# Side-chain swaps in a nanobody designed against a DUF11 domain-containing protein

The target is a DUF11 domain-containing protein from Sphingorhabdus.

Target sequence: MISKIKYILASAAVFAAMTSAHAASVELNSKIFVEKTTYLPNGTKRTTLEAPKTILPGDNLVFVVNYKNIEAKAANNIIITNPLPNAVNFVETHDGTEIVSVDGGRMWGKLSSLTVRKPDGTYRPALAGDVTHLRWKLNKSIGAGAGGKLIFRGSVK

Starting nanobody, numbered sequentially rather than by an antibody scheme: QVQLVESGGGLVQAGGSLRLSCAASGRSIRHYVVAWFRQAPGKEREFVAAVFSYGVTEYADSVKGRFTISRDNAKNTVFLQMNSLKPEDTAVYYCAATRSSDDWDSSKEYDYWGQGTQVTVSS

Every structure and effect on binding described here is computed, and none is measured.

## Val56Trp

With Val56Trp, the binder is predicted to bind far worse than the starting design, which remains the parent sequence. Val56, in CDR2, rests against target Val64 and Ile151. Tryptophan may be too bulky for this nonpolar patch, but the variant cannot be placed reliably on the target, so its contacts are unknown.

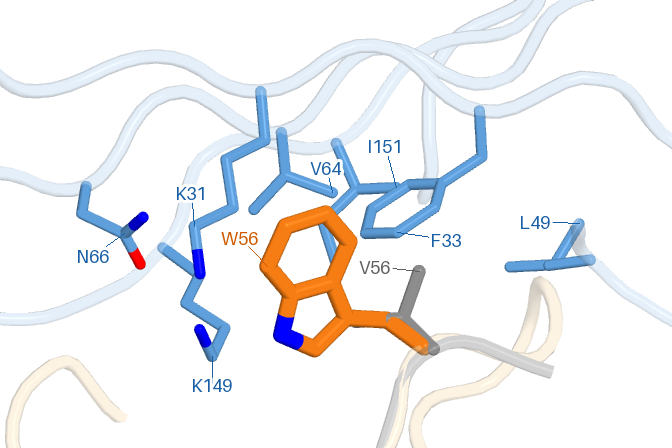
Val56Trp laid onto the parent's pose near target Val64 and Ile151, with the old side chain gray, the new one orange and target residues blue. These views use one predicted model apiece and draw its polar contacts as dashes; only those that persist from model to model count as bonds in the text.

## Phe52Ile

The predicted effect of Phe52Ile on target engagement is a large reduction, and the swap is dropped. The ring of Phe52, in CDR2, lies against target Lys149 and Ile151, whereas the isoleucine variant has no dependable binding mode. Hydrophobicity alone seems insufficient here, and the flat ring may matter.

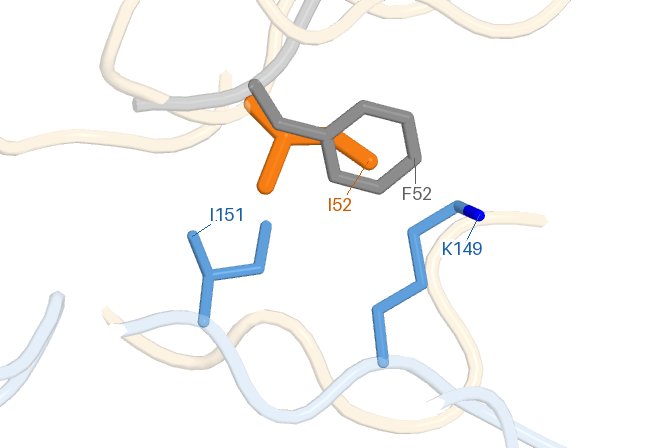
Phe52Ile beside target Lys149 and Ile151.

## Arg99Gly

The Arg99Gly variant's predicted affinity is roughly maintained, and the parent sequence stands. Arg99, in CDR3, hydrogen-bonds through its backbone to target His94, which glycine only grazes. Because that bond does not use the side chain, arginine itself probably adds little at this stage.

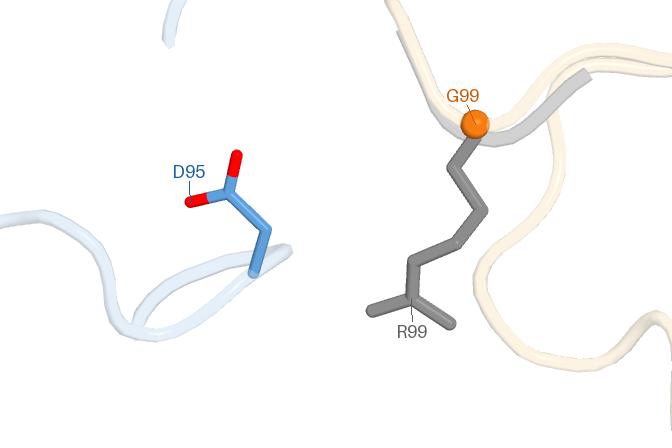
Arg99Gly beside target Asp95.

## Phe52Gly + Ser101Arg

As for Phe52Gly + Ser101Arg, predicted binding ends up worse, and neither swap is kept. Gly52 gives up the packing against target Lys149 and Ile151. In CDR3, Arg101 retains serine's backbone pairing with target Lys149 while adding a salt bridge to Asp95, a hydrogen bond to Thr97 and packing against Tyr67 and Leu150. Losing the ring may outweigh these additions, although the two effects cannot be separated.

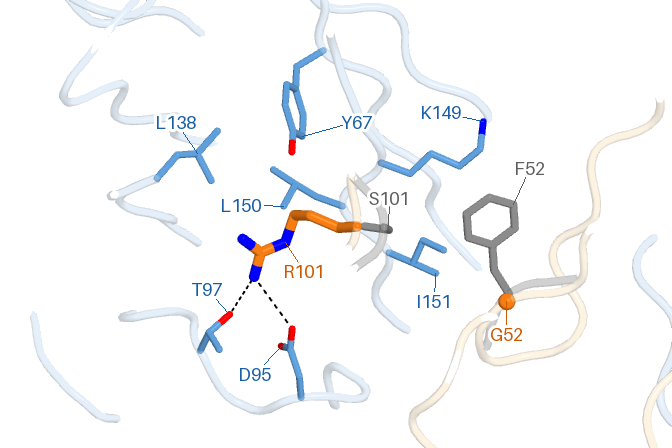
Phe52Gly + Ser101Arg among target Tyr67, Asp95, Thr97, Lys149 and Ile151.

## Asp102Met

Asp102Met improves modelled target engagement, and this variant becomes the parent sequence. Asp102, in CDR3, forms a hydrogen bond with target Tyr67 and a salt bridge with Lys140. Methionine loses both but still lies against Lys140, and binder Tyr54 gains contact with target Thr93. A flexible nonpolar chain may suit the lysine's hydrocarbon stem while avoiding the cost of stripping water from a carboxylate.

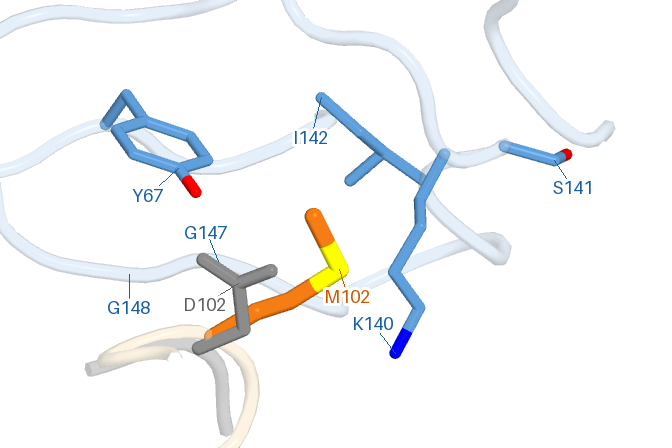
Asp102Met near target Tyr67, Lys140 and Ile142.

## Tyr54Ile + Asp103Pro + Glu109Tyr

The predicted affinity of the Tyr54Ile + Asp103Pro + Glu109Tyr variant increases, and all three swaps enter the parent sequence. Tyr54, in CDR2, covers a broad target patch including Val62, His94, Ile151 and Arg153, whereas Ile54 leans on target Thr47.

In CDR3, Pro103 lacks the amide hydrogen of aspartate and loses the backbone bond to target Gly147, but nestles against Ile142, Ala146 and Gly147. Tyr109 trades a salt bridge with target Lys140 for a backbone hydrogen bond to that residue and a bond to the target's Gly143 backbone. A less acidic CDR3 may fit this target loop better, but no single swap can be credited.

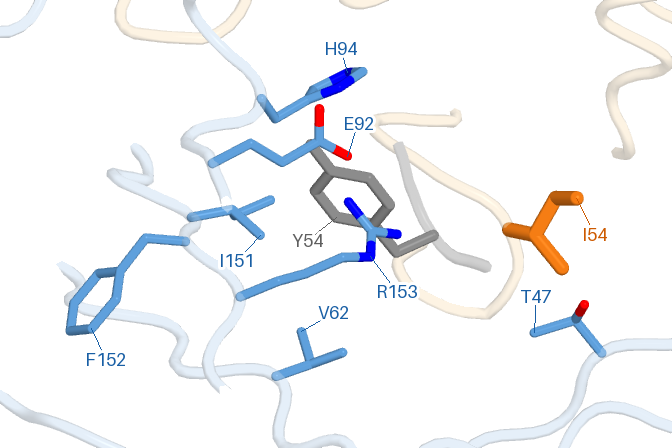
Tyr54Ile among target Thr47, Val62, His94, Ile151 and Arg153.

## His31Arg

With His31Arg, the binder is expected to bind about as well as before, and the parent sequence is unchanged. In CDR1, arginine keeps histidine's bond to the backbone of target His94, and exchanges packing against Asp95 and Gly96 for a salt bridge to Glu92 and a bond to the Thr93 backbone. Binder Ser100 and Ser101 lose contacts with target Asp95, so gains and losses may cancel.

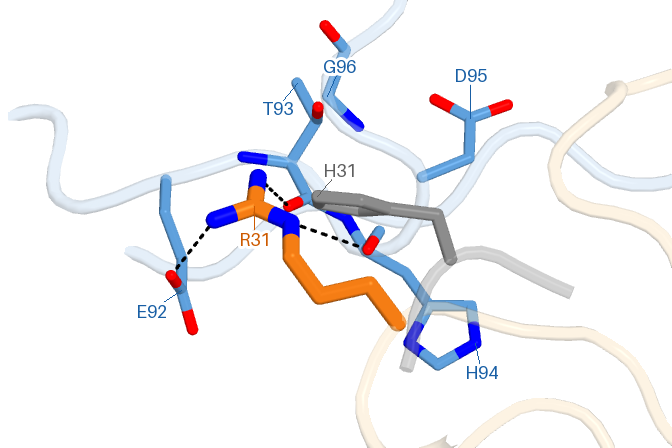
His31Arg alongside target Glu92 through Gly96.

## Ile54Gln

The effect of Ile54Gln on computed target engagement is a steep reduction, so isoleucine stays. Ile54 sits against target Thr47, while the glutamine variant yields no trustworthy pose. Since both tyrosine and isoleucine are accommodated, this position may need a largely nonpolar surface.

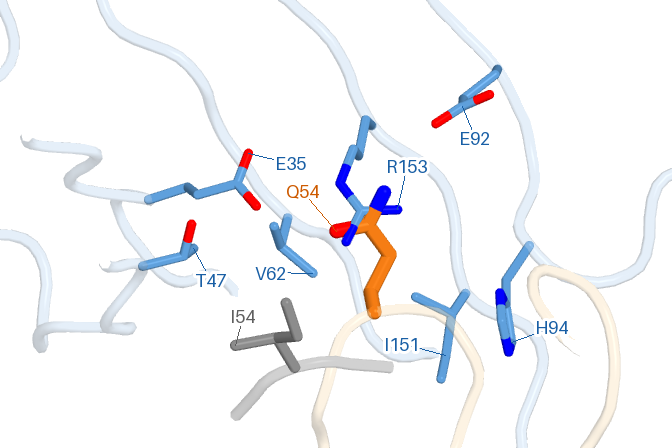
Ile54Gln laid onto the parent's pose near target Thr47, Val62, His94 and Ile151.

## Tyr32Leu + Ser101Leu + Met102Ala

The Tyr32Leu + Ser101Leu + Met102Ala variant's predicted affinity decreases sharply, and it is discarded. In CDR1, Leu32 loses tyrosine's backbone hydrogen bond to target His94. Leu101 reaches target Leu150 but forfeits serine's bonds to Asp95. Ala102 still meets target Lys140 but, unlike methionine, falls short of Leu138. Any of these losses could contribute.

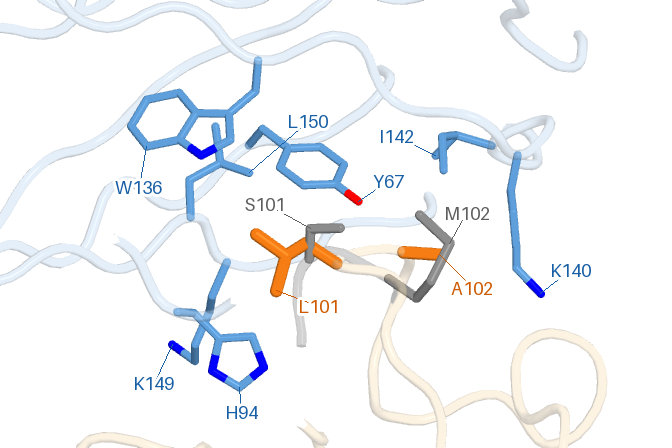
Ser101Leu + Met102Ala near target Tyr67, Lys140 and Leu150.

## Tyr109Ala + Asp111Leu

As for Tyr109Ala + Asp111Leu, modelled binding ends up far worse, and the parent sequence is retained. Tyr109 hydrogen-bonds to target Lys140 and Gly143, and binder Asp111 forms a salt bridge with the same lysine. Neither replacement holds a lasting contact. Binder Ile54 gains packing elsewhere, but this apparently cannot offset releasing the end of CDR3 from the target loop.

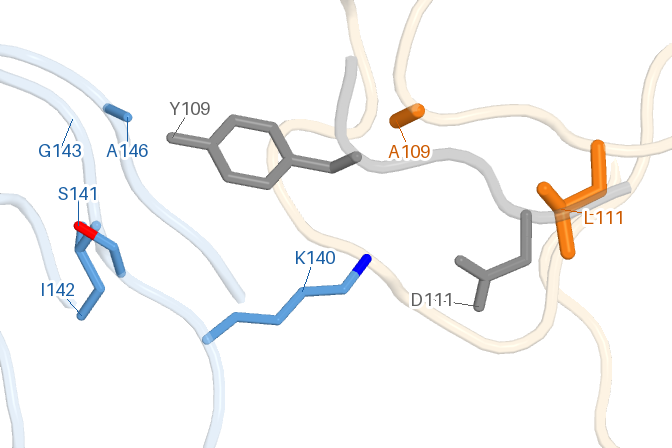
Tyr109Ala + Asp111Leu beside target Lys140 through Gly143.

## His31Tyr

His31Tyr reduces predicted target engagement and is not carried forward. Tyrosine preserves the packing against target Asp95 and Gly96 but loses the hydrogen bond to the His94 backbone. Histidine and arginine both make that bond, which suggests that a well-placed donor matters more here than an aromatic ring.

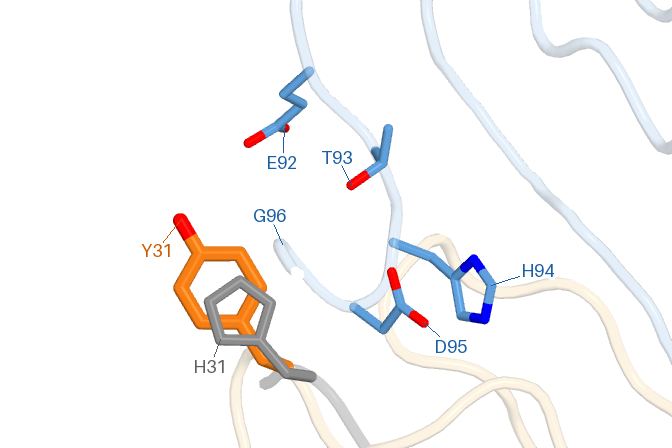
His31Tyr alongside target His94, Asp95 and Gly96.

## Arg99Tyr + Ser100Tyr

The computed affinity of the Arg99Tyr + Ser100Tyr variant falls greatly, and both swaps are dropped. Tyr99 keeps arginine's bond to the backbone of target Asp95, while packing against target Thr97 passes to binder Tyr100. Serine's contacts with target His94 and Asp95 disappear. Adjacent rings may crowd this part of CDR3, though neither swap is tested alone.

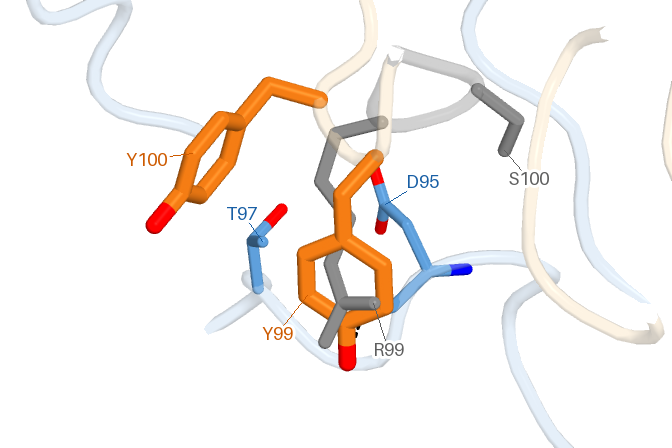
Arg99Tyr + Ser100Tyr near target Asp95 and Thr97, with the parent laid onto the variant's pose.

## Gly55Tyr

With Gly55Tyr, predicted binding ends up about the same, and glycine stays. Gly55, in CDR2, only brushes target Leu49, whereas tyrosine settles against both Thr47 and Leu49. There appears to be room for a ring, but the contacts do not explain why the extra packing brings no benefit.

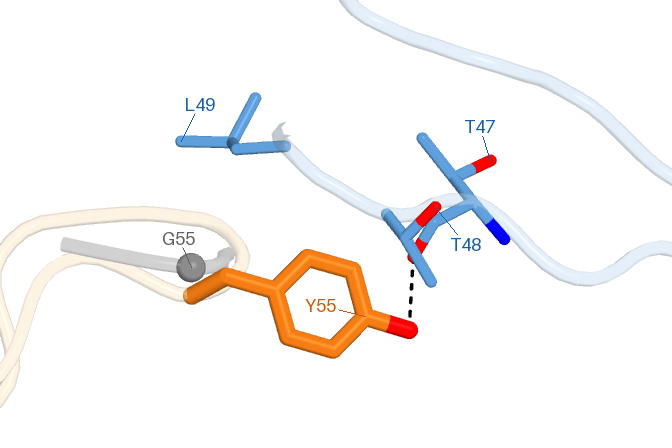
Gly55Tyr beside target Thr47, Thr48 and Leu49.

## His31Arg + Thr98Gly

The predicted effect of His31Arg + Thr98Gly on target engagement is an improvement, and the pair joins the parent sequence. Arg31 bonds to the backbones of target Thr93 and His94, giving up histidine's packing against Asp95 and Gly96. Binder Thr98 in CDR3 scarcely reaches target Lys140, and Gly98 has no persistent contact. Nearby, binder Ser100 gains a hydrogen bond to target His94 and backbone pairing with Lys149.

His31Arg alone is neutral in the same parent, so the gain appears to require Thr98Gly, by itself or together with arginine. Glycine may give CDR3 the freedom to settle differently.

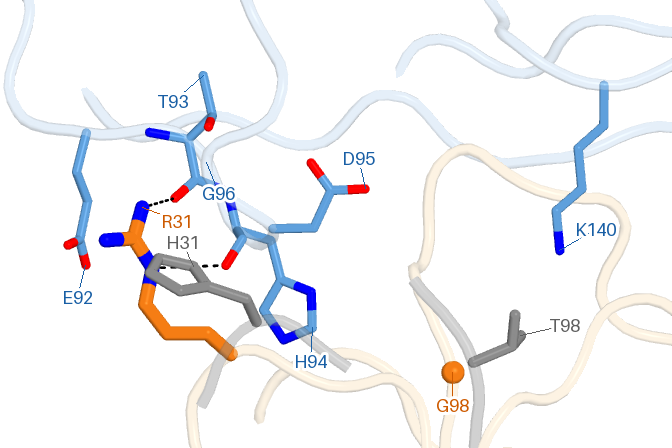
His31Arg + Thr98Gly with target Glu92 through Gly96 and Lys140.

## Met102Ala + Tyr109Gly

The Met102Ala + Tyr109Gly variant's expected affinity decreases, and it is set aside. Ala102 retains contact with target Lys140 but loses Leu138. Gly109 lacks tyrosine's packing against target Lys140 and its bonds to the Ser141 and Gly143 backbones. Both truncations uncover the same target loop, which plausibly accounts for the decline.

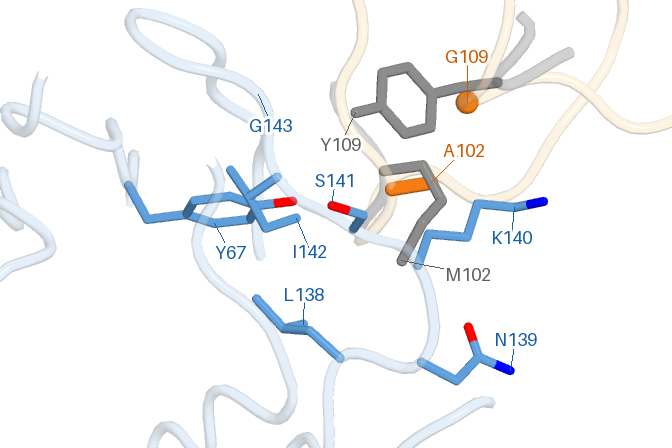
Met102Ala + Tyr109Gly beside target Tyr67 and Leu138 through Gly143.

## Arg31His + Tyr109Lys

As for Arg31His + Tyr109Lys, the binder is predicted to bind far worse, and the parent sequence stands. In the parent, Arg31 bonds to the target backbone at Thr93 and His94, and Tyr109 lies against target Lys140. The variant has no reliable placement. Repulsion between binder Lys109 and target Lys140 is possible, but the reversion at position 31 may also contribute.

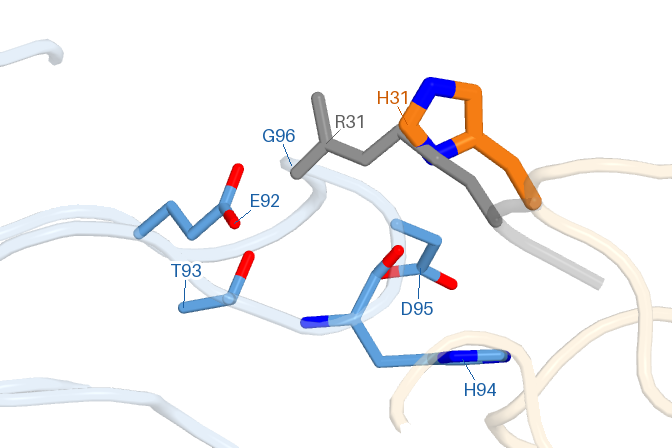
Arg31His alongside target Glu92 through Gly96.

## Arg30Asn + Ser101Phe + Tyr109Met

Arg30Asn + Ser101Phe + Tyr109Met greatly reduces modelled target engagement and is not adopted. In CDR1, Asn30 loses arginine's salt bridge to target Glu92 and its backbone bond to His94. Phe101 gains packing against target Trp136, Leu138 and Leu150 but sacrifices serine's hydrogen bonds to Asp95 and Lys149. Met109 still touches target Lys140, without tyrosine's bonds to Ser141 and Gly143. Added nonpolar contact seems a poor substitute for these polar links, although the individual effects are unresolved.

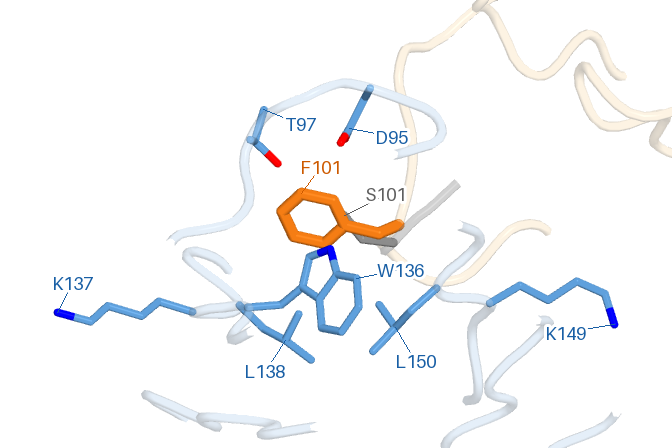
Ser101Phe among target Asp95, Trp136, Leu138, Lys149 and Leu150.

## The resulting design and what the target favors

The best design carries His31Arg + Tyr54Ile + Thr98Gly + Asp102Met + Asp103Pro + Glu109Tyr. It is predicted to bind far better than the starting nanobody, with a confidently modelled interface.

Final sequence: QVQLVESGGGLVQAGGSLRLSCAASGRSIRRYVVAWFRQAPGKEREFVAAVFSIGVTEYADSVKGRFTISRDNAKNTVFLQMNSLKPEDTAVYYCAAGRSSMPWDSSKYYDYWGQGTQVTVSS

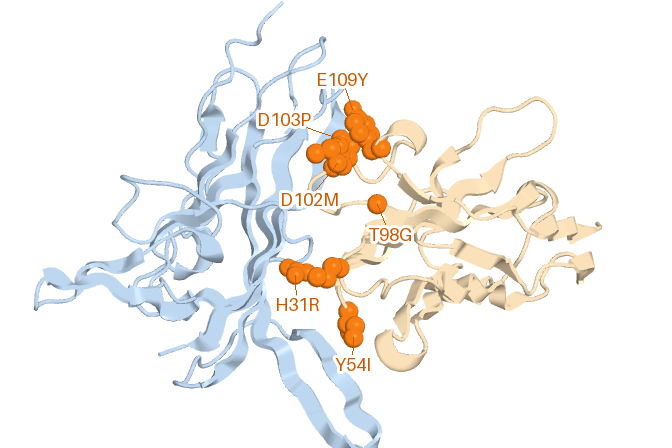
The final complex, with the target pale blue, the binder pale orange and side chains that differ from the start as orange spheres.

The predictions favor a binder that engages three target regions. The stretch from Glu92 to Asp95 suits polar partners: the binder's Arg30, a donor such as arginine or histidine at position 31, and small serines at 100 and 101, whose backbones also pair with target Lys149. The target strands bearing Thr47, Val64, Lys149 and Ile151 suit a CDR2 with an aromatic ring at 52, a largely nonpolar residue at 54 and a compact valine at 56, while binder Glu58 meets the lysine's charge. The target loop around Lys140 suits methionine at binder position 102, proline at 103 and tyrosine at 109, with Asp111 supplying a salt bridge. Glycine at 98 may help CDR3 fit.

The predictions disfavor removing the ring at 52, or placing tyrosine at 31, glutamine at 54 or tryptophan at 56. On the less direct evidence of combined swaps, they also argue against enlarging the serines at 100 and 101 or giving up the side chains that surround target Lys140.